# Side-chain replacements in an antibody Fv against an acetyltransferase

The target is an acetyltransferase from Secundilactobacillus oryzae.

Target sequence: MTSQVLGIVLRKTGELIGCVGLYERMQDSGEPDANGRELGYMLSESAWSNGYMTEATAAIIRFAFEELRLERLYASCFEENLASMRILEKNGFQFVGQMTHSPIALFQPGQTEFFFELAFSDWQKSEKH

Starting Fv, numbered sequentially along its heavy (H:) and light (L:) chains: VH: EVQLVESGGGLVQPGGSLRLSCAASGFTDSLHVMHWVRQAPGKGLEWVGAILDTYGYINYADSVKGRFTISADTSKNTAYLQMNSLRAEDTAVYYCARIEVDDDLVIRFYWGQGTLVTVSS VL: DIQMTQSPSSLSASVGDRVTITCRASQVINSLLAWYQQKPGKAPKLLIYAASTLQSGVPSRFSGSGSGTDFTLTISSLQPEDFATYYCQQYYSSIRTFGQGTKVEIK

The predicted pose of the binder on its target:
Amino acid sequence: MTSQVLGIVLRKTGELIGCVGLYERMQDSGEPDANGRELGYMLSESAWSNGYMTEATAAIIRFAFEELRLERLYASCFEENLASMRILEKNGFQFVGQMTHSPIALFQPGQTEFFFELAFSDWQKSEKH
Amino acid sequence: EVQLVESGGGLVQPGGSLRLSCAASGFTDSLHVMHWVRQAPGKGLEWVGAILDTYGYINYADSVKGRFTISADTSKNTAYLQMNSLRAEDTAVYYCARIEVDDDLVIRFYWGQGTLVTVSS
Amino acid sequence: DIQMTQSPSSLSASVGDRVTITCRASQVINSLLAWYQQKPGKAPKLLIYAASTLQSGVPSRFSGSGSGTDFTLTISSLQPEDFATYYCQQYYSSIRTFGQGTKVEIK
């Protein structure tokens, strides 16, 4: 099993408003990372302002650490996506670096991507409060 | 109450230097996103650069790269624009603009009043 | 850099008119486009971001549409306080760029 995806559904209406998932990542060796996953999500615009994404992200982080016994989670977002950065910050992710895509790249030309990590040990400490 | 106040503008000769300040108050956003935007007299808006202080991210327009430096002092809640090797075409009103993201992920934009920089012999 | 081209560069209109301003990007920018209003001697004011999302406190007579490369700002019924210069701005690229501006004047 290489990926887990959760749909985010509004309880009152049954509307699917987004998803959040844990995705396989590849190490430099070419082997899948057995102890870490990439966190990714998509949202309708209506879900951003109601806190649903922050709650869904917290839930999947708990699943990743408690059920999947992962050691570290990874995430990225583009520099203009301030809502995504706020969600990651609220869930305890630490900024670790950035990359600016070539202006002649086929996809995402000229955009800067930020990279984040969350260690299980750091997450576990924050949960005890 | 949110407030942005620019200062440090004035008259300077070509080749000179100035440092602009943008003092911020009333913000609770931990991301500290700040932009510098300038407007030459009678002309349109031109983006100068941005800093996301929390992550140490800084970027510049090509027209000022290598001559201008953006920095921030979190303890004073102030951003700076250090302008070196000034040219006549740098003459403009300089605005700082700040983007706030609140706990509900609502994005708000704030602008200062601007400060005039004149580069002239 | 991504070039942003506005049309028209200026227009004359009467109170009550429907006004349409267009903005074209030199490459796909998805919906990462903002519209600003600026009055003489004042700082710009954000009207719309994400191509169509109205900023808090902006009157509903303003609307934005478009995605990809072609964008439109519409004022459904022009009011006296709407005479100003309007700028589009892309924030898809890490190097932000503005359009040249559209001046809306009293006829």
């Amino acid at each position: 099993m290489t990926s887990q995806v959760l749909g985010i559904v509004l309880r009152k209406t049954g509307e699917l408003i987004g998803c959040v998932g844990l995705y396989e990542r590849m190490q430099d060796s070419g082997e899948p990372d057995a102890n870490g996953r990439e966190l990714g999500y998509m949202l309708s615009e209506s879900a951003w302002s109601n806190g649903y994404m922050t709650e869904a992200t917290a839930a999947i982080i708990r699943f990743a650490f408690e059920e999947l016994r992962l050691e570290r989670l990874y995430a990225s977002c583009f520099e203009e996506n301030l809502a995504s950065m706020r969600i990651l910050e609220k869930n305890g992710f630490q900024f670790v670096g950035q990359m600016t895509h070539s202006p002649i790249a086929l996809f995402q030309p000229g955009q800067t991507e930020f990279f984040f990590e969350l260690a299980f040990s750091d997450w576990q400490k924050s949960e005890k409060h | 109450e949110v407030q942005l106040v620019e200062s440090g503008g004035g008259l300077v000769q070509p080749g000179g230097s100035l440092r602009l300040s943008c003092a911020a108050s009333g913000f609770t956003d931990s991301l500290h996103v700040m932009h510098w935007v300038r407007q030459a007299p009678g002309k349109g808006l031109e983006w100068v650069g941005a800093i996301l202080d929390t992550y140490g991210y800084i970027n510049y327009a090509d027209s000022v790269k290598g001559r201008f430096t953006i920095s921030a002092d979190t303890s004073k809640n102030t951003a700076y624009l250090q302008m070196n090797s000034l040219r006549a075409e740098d003459t403009a009103v300089y605005y700082c603009a700040r983007i706030e993201v609140d706990d509900d992920l609502v994005i708000r934009f704030y602008w200062g009043q601007g400060t005039l920089v004149t580069v002239s012999s | 850099d991504i070039q942003m081209t506005q049309s028209p560069s200026s227009l004359s209109a009467s109170v009550g008119d429907r006004v349409t301003i267009t903005c074209r990007a030199s490459q796909v920018i998805n919906s990462l486009l903002a519209w600003y209003q600026q009055k003489p001697g004042k700082a710009p004011k954000l009207l719309i971001y994400a191509a169509s999302t109205l900023q808090s406190g902006v009157p509903s007579r303003f609307s934005g549409s478009g995605s990809g490369t072609d964008f439109t700002l519409t004022i459904s019924s022009l009011q006296p306080e709407d005479f100003a210069t309007y700028y589009c701005q892309q924030y898809y690229s890490s190097i932000r760029t503005f359009g040249q501006g559209t001046k809306v004047e009293i006829k």

All structures and binding effects described here are predicted by computation, and none is measured in a laboratory.

## Round 1: H:Leu52 to Gly and L:Leu32 to Asp

H:Leu52 rests against target Met85, and L:Leu32 against target Glu80. What happens when they become Gly and Asp, respectively?

The variant heavily underperforms the starting design in silico, so the start remains the parent, the design on which the next replacements are made. No reliable binding pose emerges. Glycine may leave a hydrophobic gap and aspartate may repel Glu80, but their effects cannot be separated.

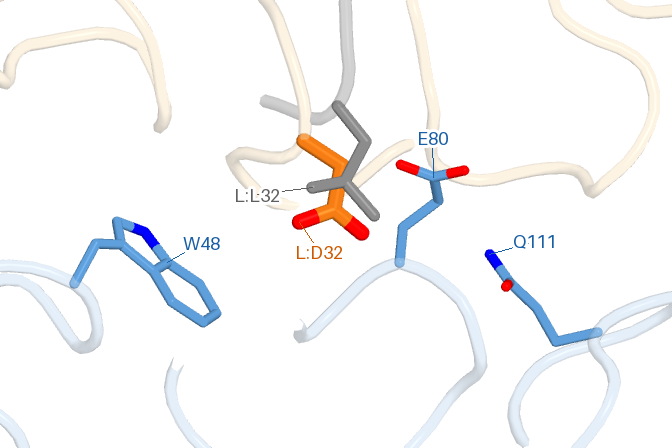
L:Leu32 to Asp, with the old side chain in gray, the new one in orange, and target Trp48, Glu80 and Gln111 in blue. Throughout, dashed lines are the polar contacts of just the one model drawn; the text counts only contacts that most of the models share.

## Round 2: L:Leu32 to Tyr

How does the design fare if the only replacement is Tyr for L:Leu32, the neighbor of target Glu80?

It underperforms in silico by a wide margin, and the parent stays. The Fv cannot be placed with confidence, so there are no contacts to explain why. The aromatic ring may be too bulky for this spot.

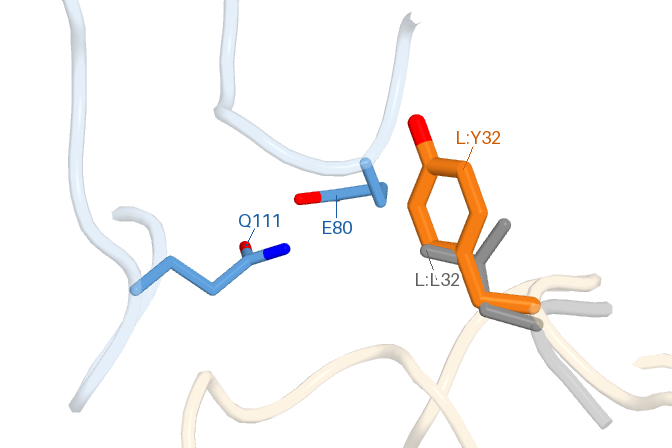
L:Leu32 to Tyr, beside target Glu80 and Gln111.

## Round 3: H:Leu52 to Met and L:Leu32 to Lys

What if H:Leu52, on target Met85, becomes Met while L:Leu32, on target Glu80, becomes Lys?

This pair outperforms the parent in silico and is carried forward. H:Met52 keeps the Met85 contact and reaches target Phe114, L:Lys32 forms a salt bridge with Glu80, and L:Tyr92 gains a hydrogen bond to target Gln111. A flexible hydrophobic chain and a complementary charge could both help, though neither is tested alone.

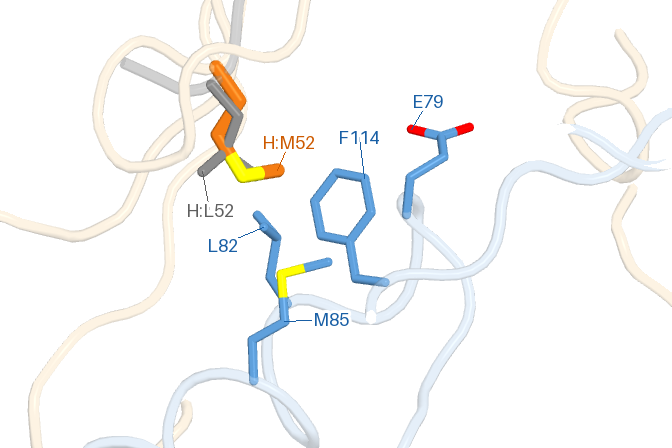
H:Leu52 to Met, among target Glu79, Leu82, Met85 and Phe114.

## Round 4: L:Ser93 to Asn and L:Ser94 to Arg

Both serines hydrogen-bond to the backbone of target Gly110, and L:Ser94 also bonds to target Thr112. What do Asn at L:93 and Arg at L:94 do?

Together they underperform in silico and are dropped. L:Asn93 merely leans on Gly110, while L:Arg94 grazes target Glu79, Thr100, Gly110 and Thr112. The serines' hydrogen bonds are gone, suggesting that this close approach to the target backbone suits small polar residues.

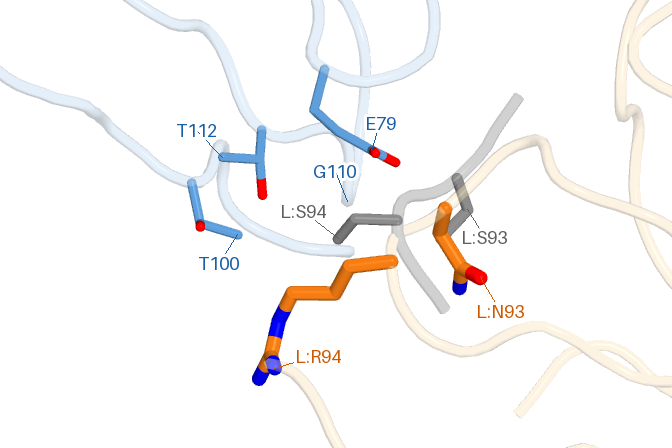
L:Ser93 to Asn and L:Ser94 to Arg, with target Glu79, Thr100, Gly110 and Thr112.

## Round 5: H:Asp103 to Trp

H:Asp103 makes a salt bridge with target Arg86 and a backbone hydrogen bond to target Lys90. How does Trp compare?

Tryptophan underperforms severely in silico, so Asp stays. The ring lies against Arg86 and Lys90 and the backbone bond survives, but the salt bridge disappears, as does the contact of H:Leu105 with target Trp48. Added surface apparently cannot make up for the charge pair.

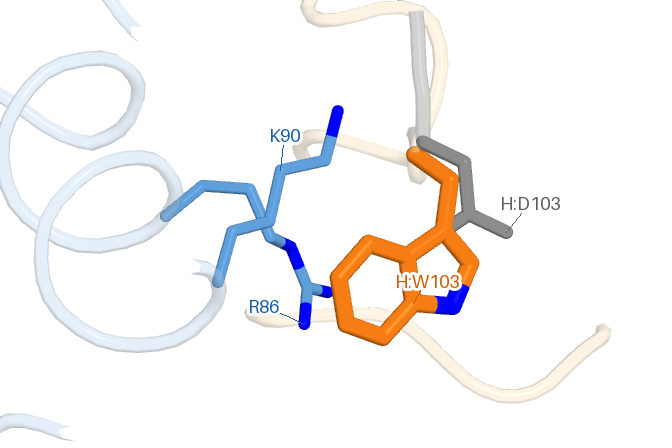
H:Asp103 to Trp, next to target Arg86 and Lys90.

## Round 6: H:Tyr55 to Val and H:Asp104 to Asn

H:Tyr55 covers target Met85, Phe95, Phe114 and Phe116, whereas H:Asp104 only brushes target Ser49. What follows from changing them to Val and Asn?

The variant roughly matches the parent in silico and is not adopted. H:Val55 still meets Phe95 and Phe114, H:Asn104 still brushes Ser49, and H:Leu31 picks up target Arg86. A smaller hydrophobic residue seems adequate at H:55, at least in this pairing.

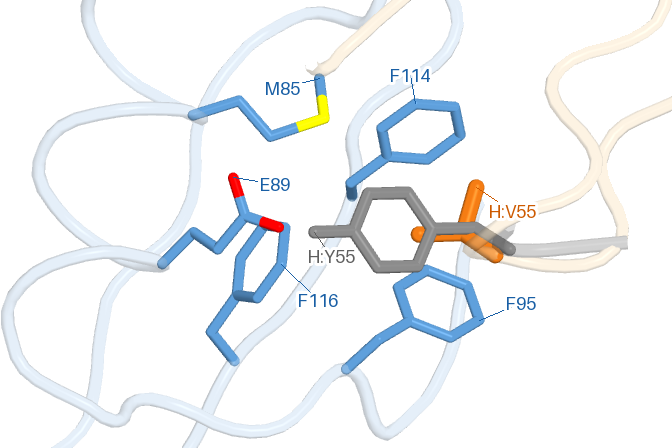
H:Tyr55 to Val, with target Met85, Glu89, Phe95, Phe114 and Phe116.

## Round 7: H:Asp102 to Ala and H:Asp103 to Ile

H:Asp102 lightly touches target Arg86, while H:Asp103 pairs with that arginine and bonds to target Lys90. What if they become Ala and Ile?

In silico the result greatly underperforms the parent, which is retained. No dependable pose is found. Removing negative charge beside Arg86 is a likely cause, consistent with round 5, although the share due to H:Ala102 is unknown.

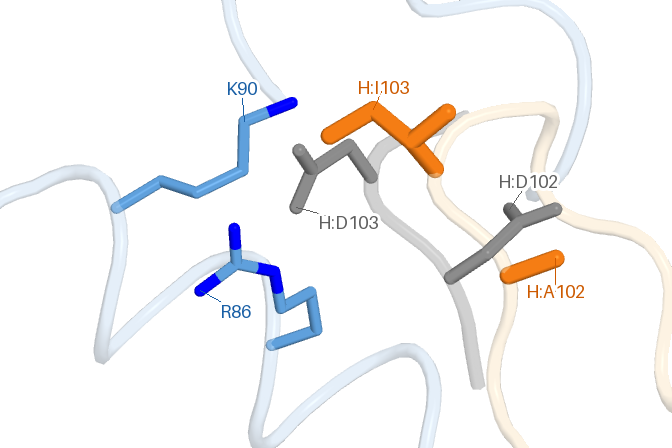
H:Asp102 to Ala and H:Asp103 to Ile, overlaid on the parent's pose near target Arg86 and Lys90.

## Round 8: L:Arg96 to Leu

L:Arg96 forms a salt bridge with target Glu79. What is the effect of Leu here?

Leucine drastically underperforms in silico and is discarded. It has no stable target contact, and the bridge from L:Lys32 to target Glu80 is lost too. New hydrogen bonds, from L:Ser94 to Glu79 and L:Ser31 to target Glu45, do not compensate. The arginine probably helps hold the surrounding interface in position.

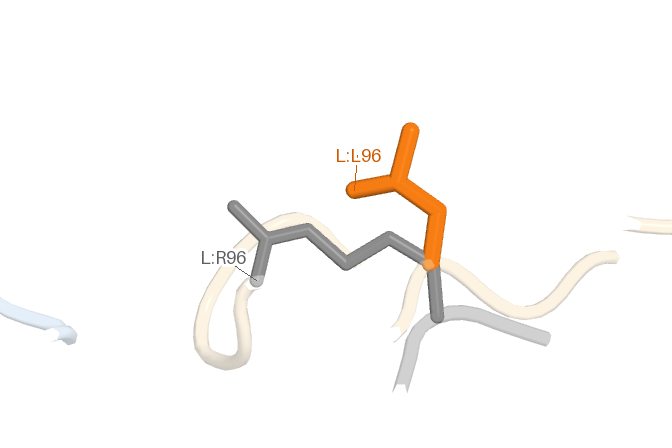
L:Arg96 to Leu, with the parent overlaid on the new pose and no target residue near enough to draw.

## Round 9: H:Tyr57 to Ile and L:Tyr92 to Ser

H:Tyr57 contacts target Glu79, Thr112 and Phe114, and L:Tyr92 lies on target Pro109 and Gln111, hydrogen-bonding to the latter. How do Ile and Ser fare in their places?

They underperform in silico, leaving the parent unchanged. H:Ile57 touches target Phe95 and Phe114 but gives up Glu79 and Thr112, and L:Ser92 only skims the stretch from Pro109 to Thr112. Losing the broad coverage of either ring could account for the decline.

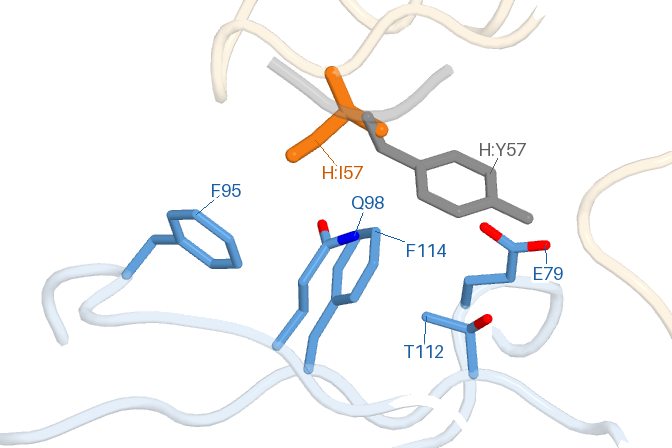
H:Tyr57 to Ile, with target Glu79, Phe95, Gln98, Thr112 and Phe114.

## Round 10: L:Tyr49 to Met

The framework residue L:Tyr49 has no consistent target contact in the parent. What does Met change?

The two designs run about level in silico, and Tyr is kept. Methionine finds no lasting partner either, which probably explains the indifference.

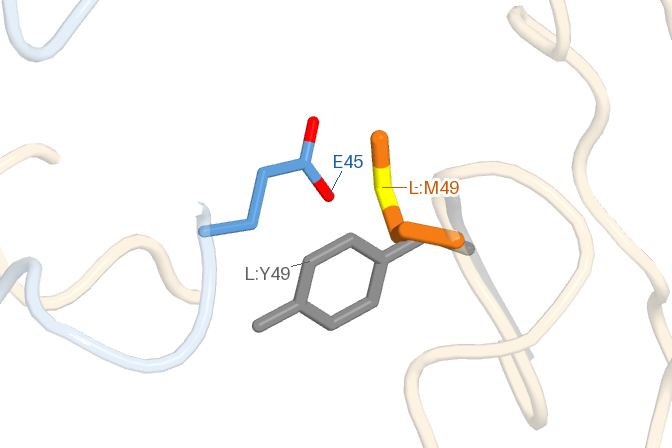
L:Tyr49 to Met, near target Glu45.

## Round 11: H:Ile107 to Ser

H:Ile107 makes only glancing contact with target Leu82 and Ala83. What happens with Ser?

Serine underperforms in silico and is not carried forward. It makes no persistent target contact, and H:Leu105 loses target Trp48. The isoleucine may brace the CDR-H3 loop so that its neighbors reach the target.

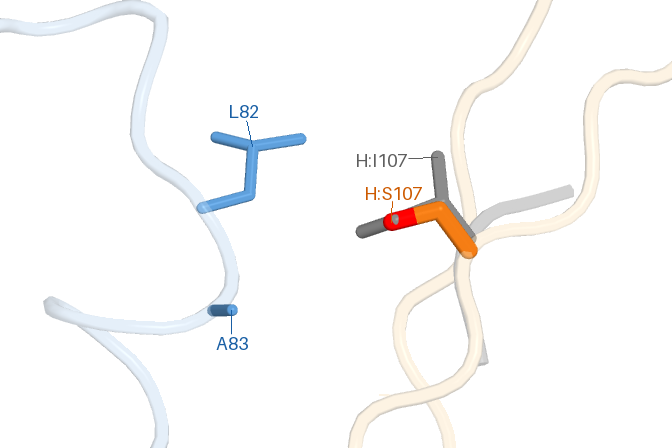
H:Ile107 to Ser, beside target Leu82 and Ala83.

## Round 12: H:Leu31 to Val

H:Leu31 sits against target Leu82 and Met85. How does the shorter Val compare?

It performs much like the parent in silico, so Leu remains. H:Val31 touches Met85 and target Arg86, while H:Val33 loses Leu82. Contact seems to shift along the target helix at little net cost.

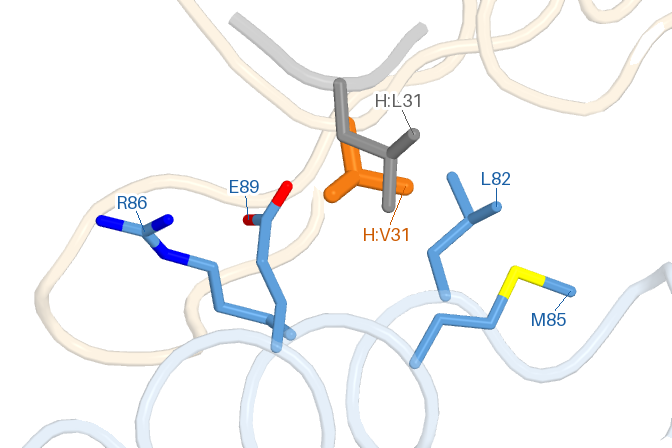
H:Leu31 to Val, with target Leu82, Met85, Arg86 and Glu89.

## Round 13: H:Phe109 to His

H:Phe109, in CDR-H3, has no stable contact with the target. What comes of replacing it with His?

Histidine outperforms phenylalanine in silico, and this variant becomes the parent. H:His109 has no stable target contact either, so contacts do not explain the gain. An indirect effect on loop shape or chain pairing is possible.

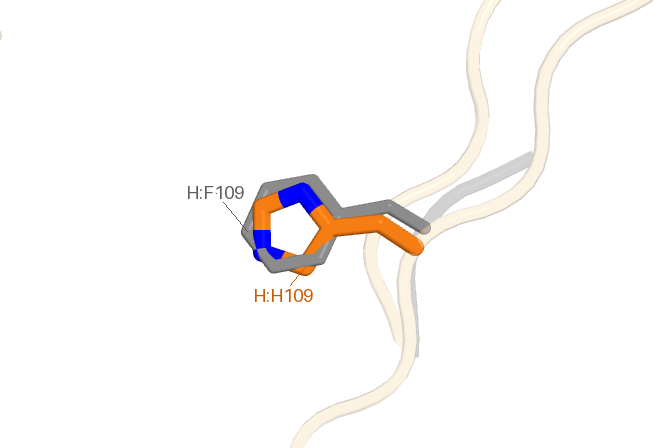
H:Phe109 to His, with no target residue near enough to draw.

## Round 14: H:Val101 to Met

H:Val101 nestles against target Leu82 and Arg86. What does the longer Met do?

The replacement underperforms in silico, and the parent stands. H:Met101 keeps those neighbors and adds target Ala83, but L:Ser94 loses its packing against target Glu79. The extra length may nudge the Fv out of its fit elsewhere.

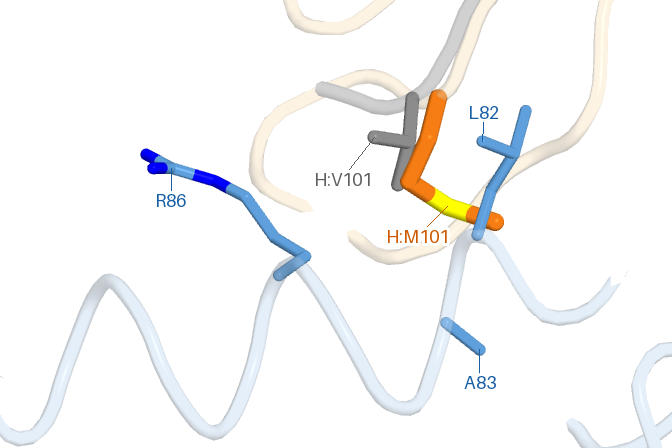
H:Val101 to Met, against target Leu82, Ala83 and Arg86.

## The design with H:Met52, H:His109 and L:Lys32

The best design overall combines the replacements of rounds 3 and 13: VH: EVQLVESGGGLVQPGGSLRLSCAASGFTDSLHVMHWVRQAPGKGLEWVGAIMDTYGYINYADSVKGRFTISADTSKNTAYLQMNSLRAEDTAVYYCARIEVDDDLVIRHYWGQGTLVTVSS VL: DIQMTQSPSSLSASVGDRVTITCRASQVINSKLAWYQQKPGKAPKLLIYAASTLQSGVPSRFSGSGSGTDFTLTISSLQPEDFATYYCQQYYSSIRTFGQGTKVEIK

It far outperforms the start in silico, and its interface is predicted with moderate confidence.

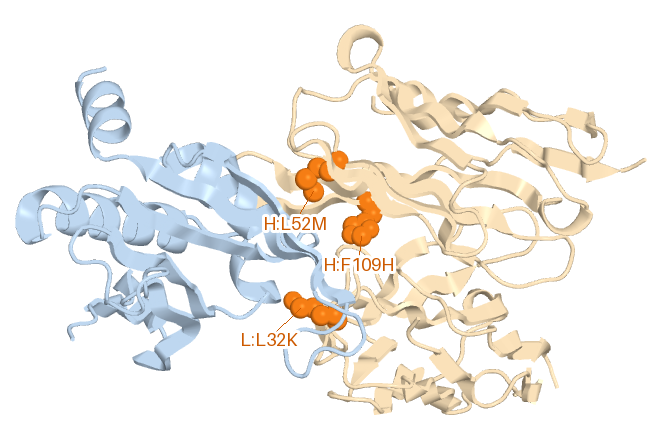
The final complex, with the target in pale blue, the Fv in pale orange, and side chains that differ from the start as orange spheres.

## What this target wants from a binder

The predictions favor complementary charges: H:Asp103 facing target Arg86, L:Arg96 facing target Glu79, and probably L:Lys32 facing target Glu80. They also favor moderately sized hydrophobic residues around target Leu82 and Met85, including H:Val101 and H:Met52, with H:Leu105 reaching target Trp48 and H:Ile107 perhaps supporting it. Along target Pro109 to Phe114, the preferred set is tyrosine at H:57 and L:92 and serine at L:93 and L:94, though these are tested only in pairs. Histidine is favored at H:109 for no clear reason, while H:31, H:55 and L:49 tolerate the hydrophobic alternatives tried.

The predictions argue against trading salt bridges for hydrophobic residues, placing Tyr at L:32, combining Gly at H:52 with Asp at L:32, enlarging the serine pair, lengthening H:Val101 or shrinking H:Ile107 to Ser.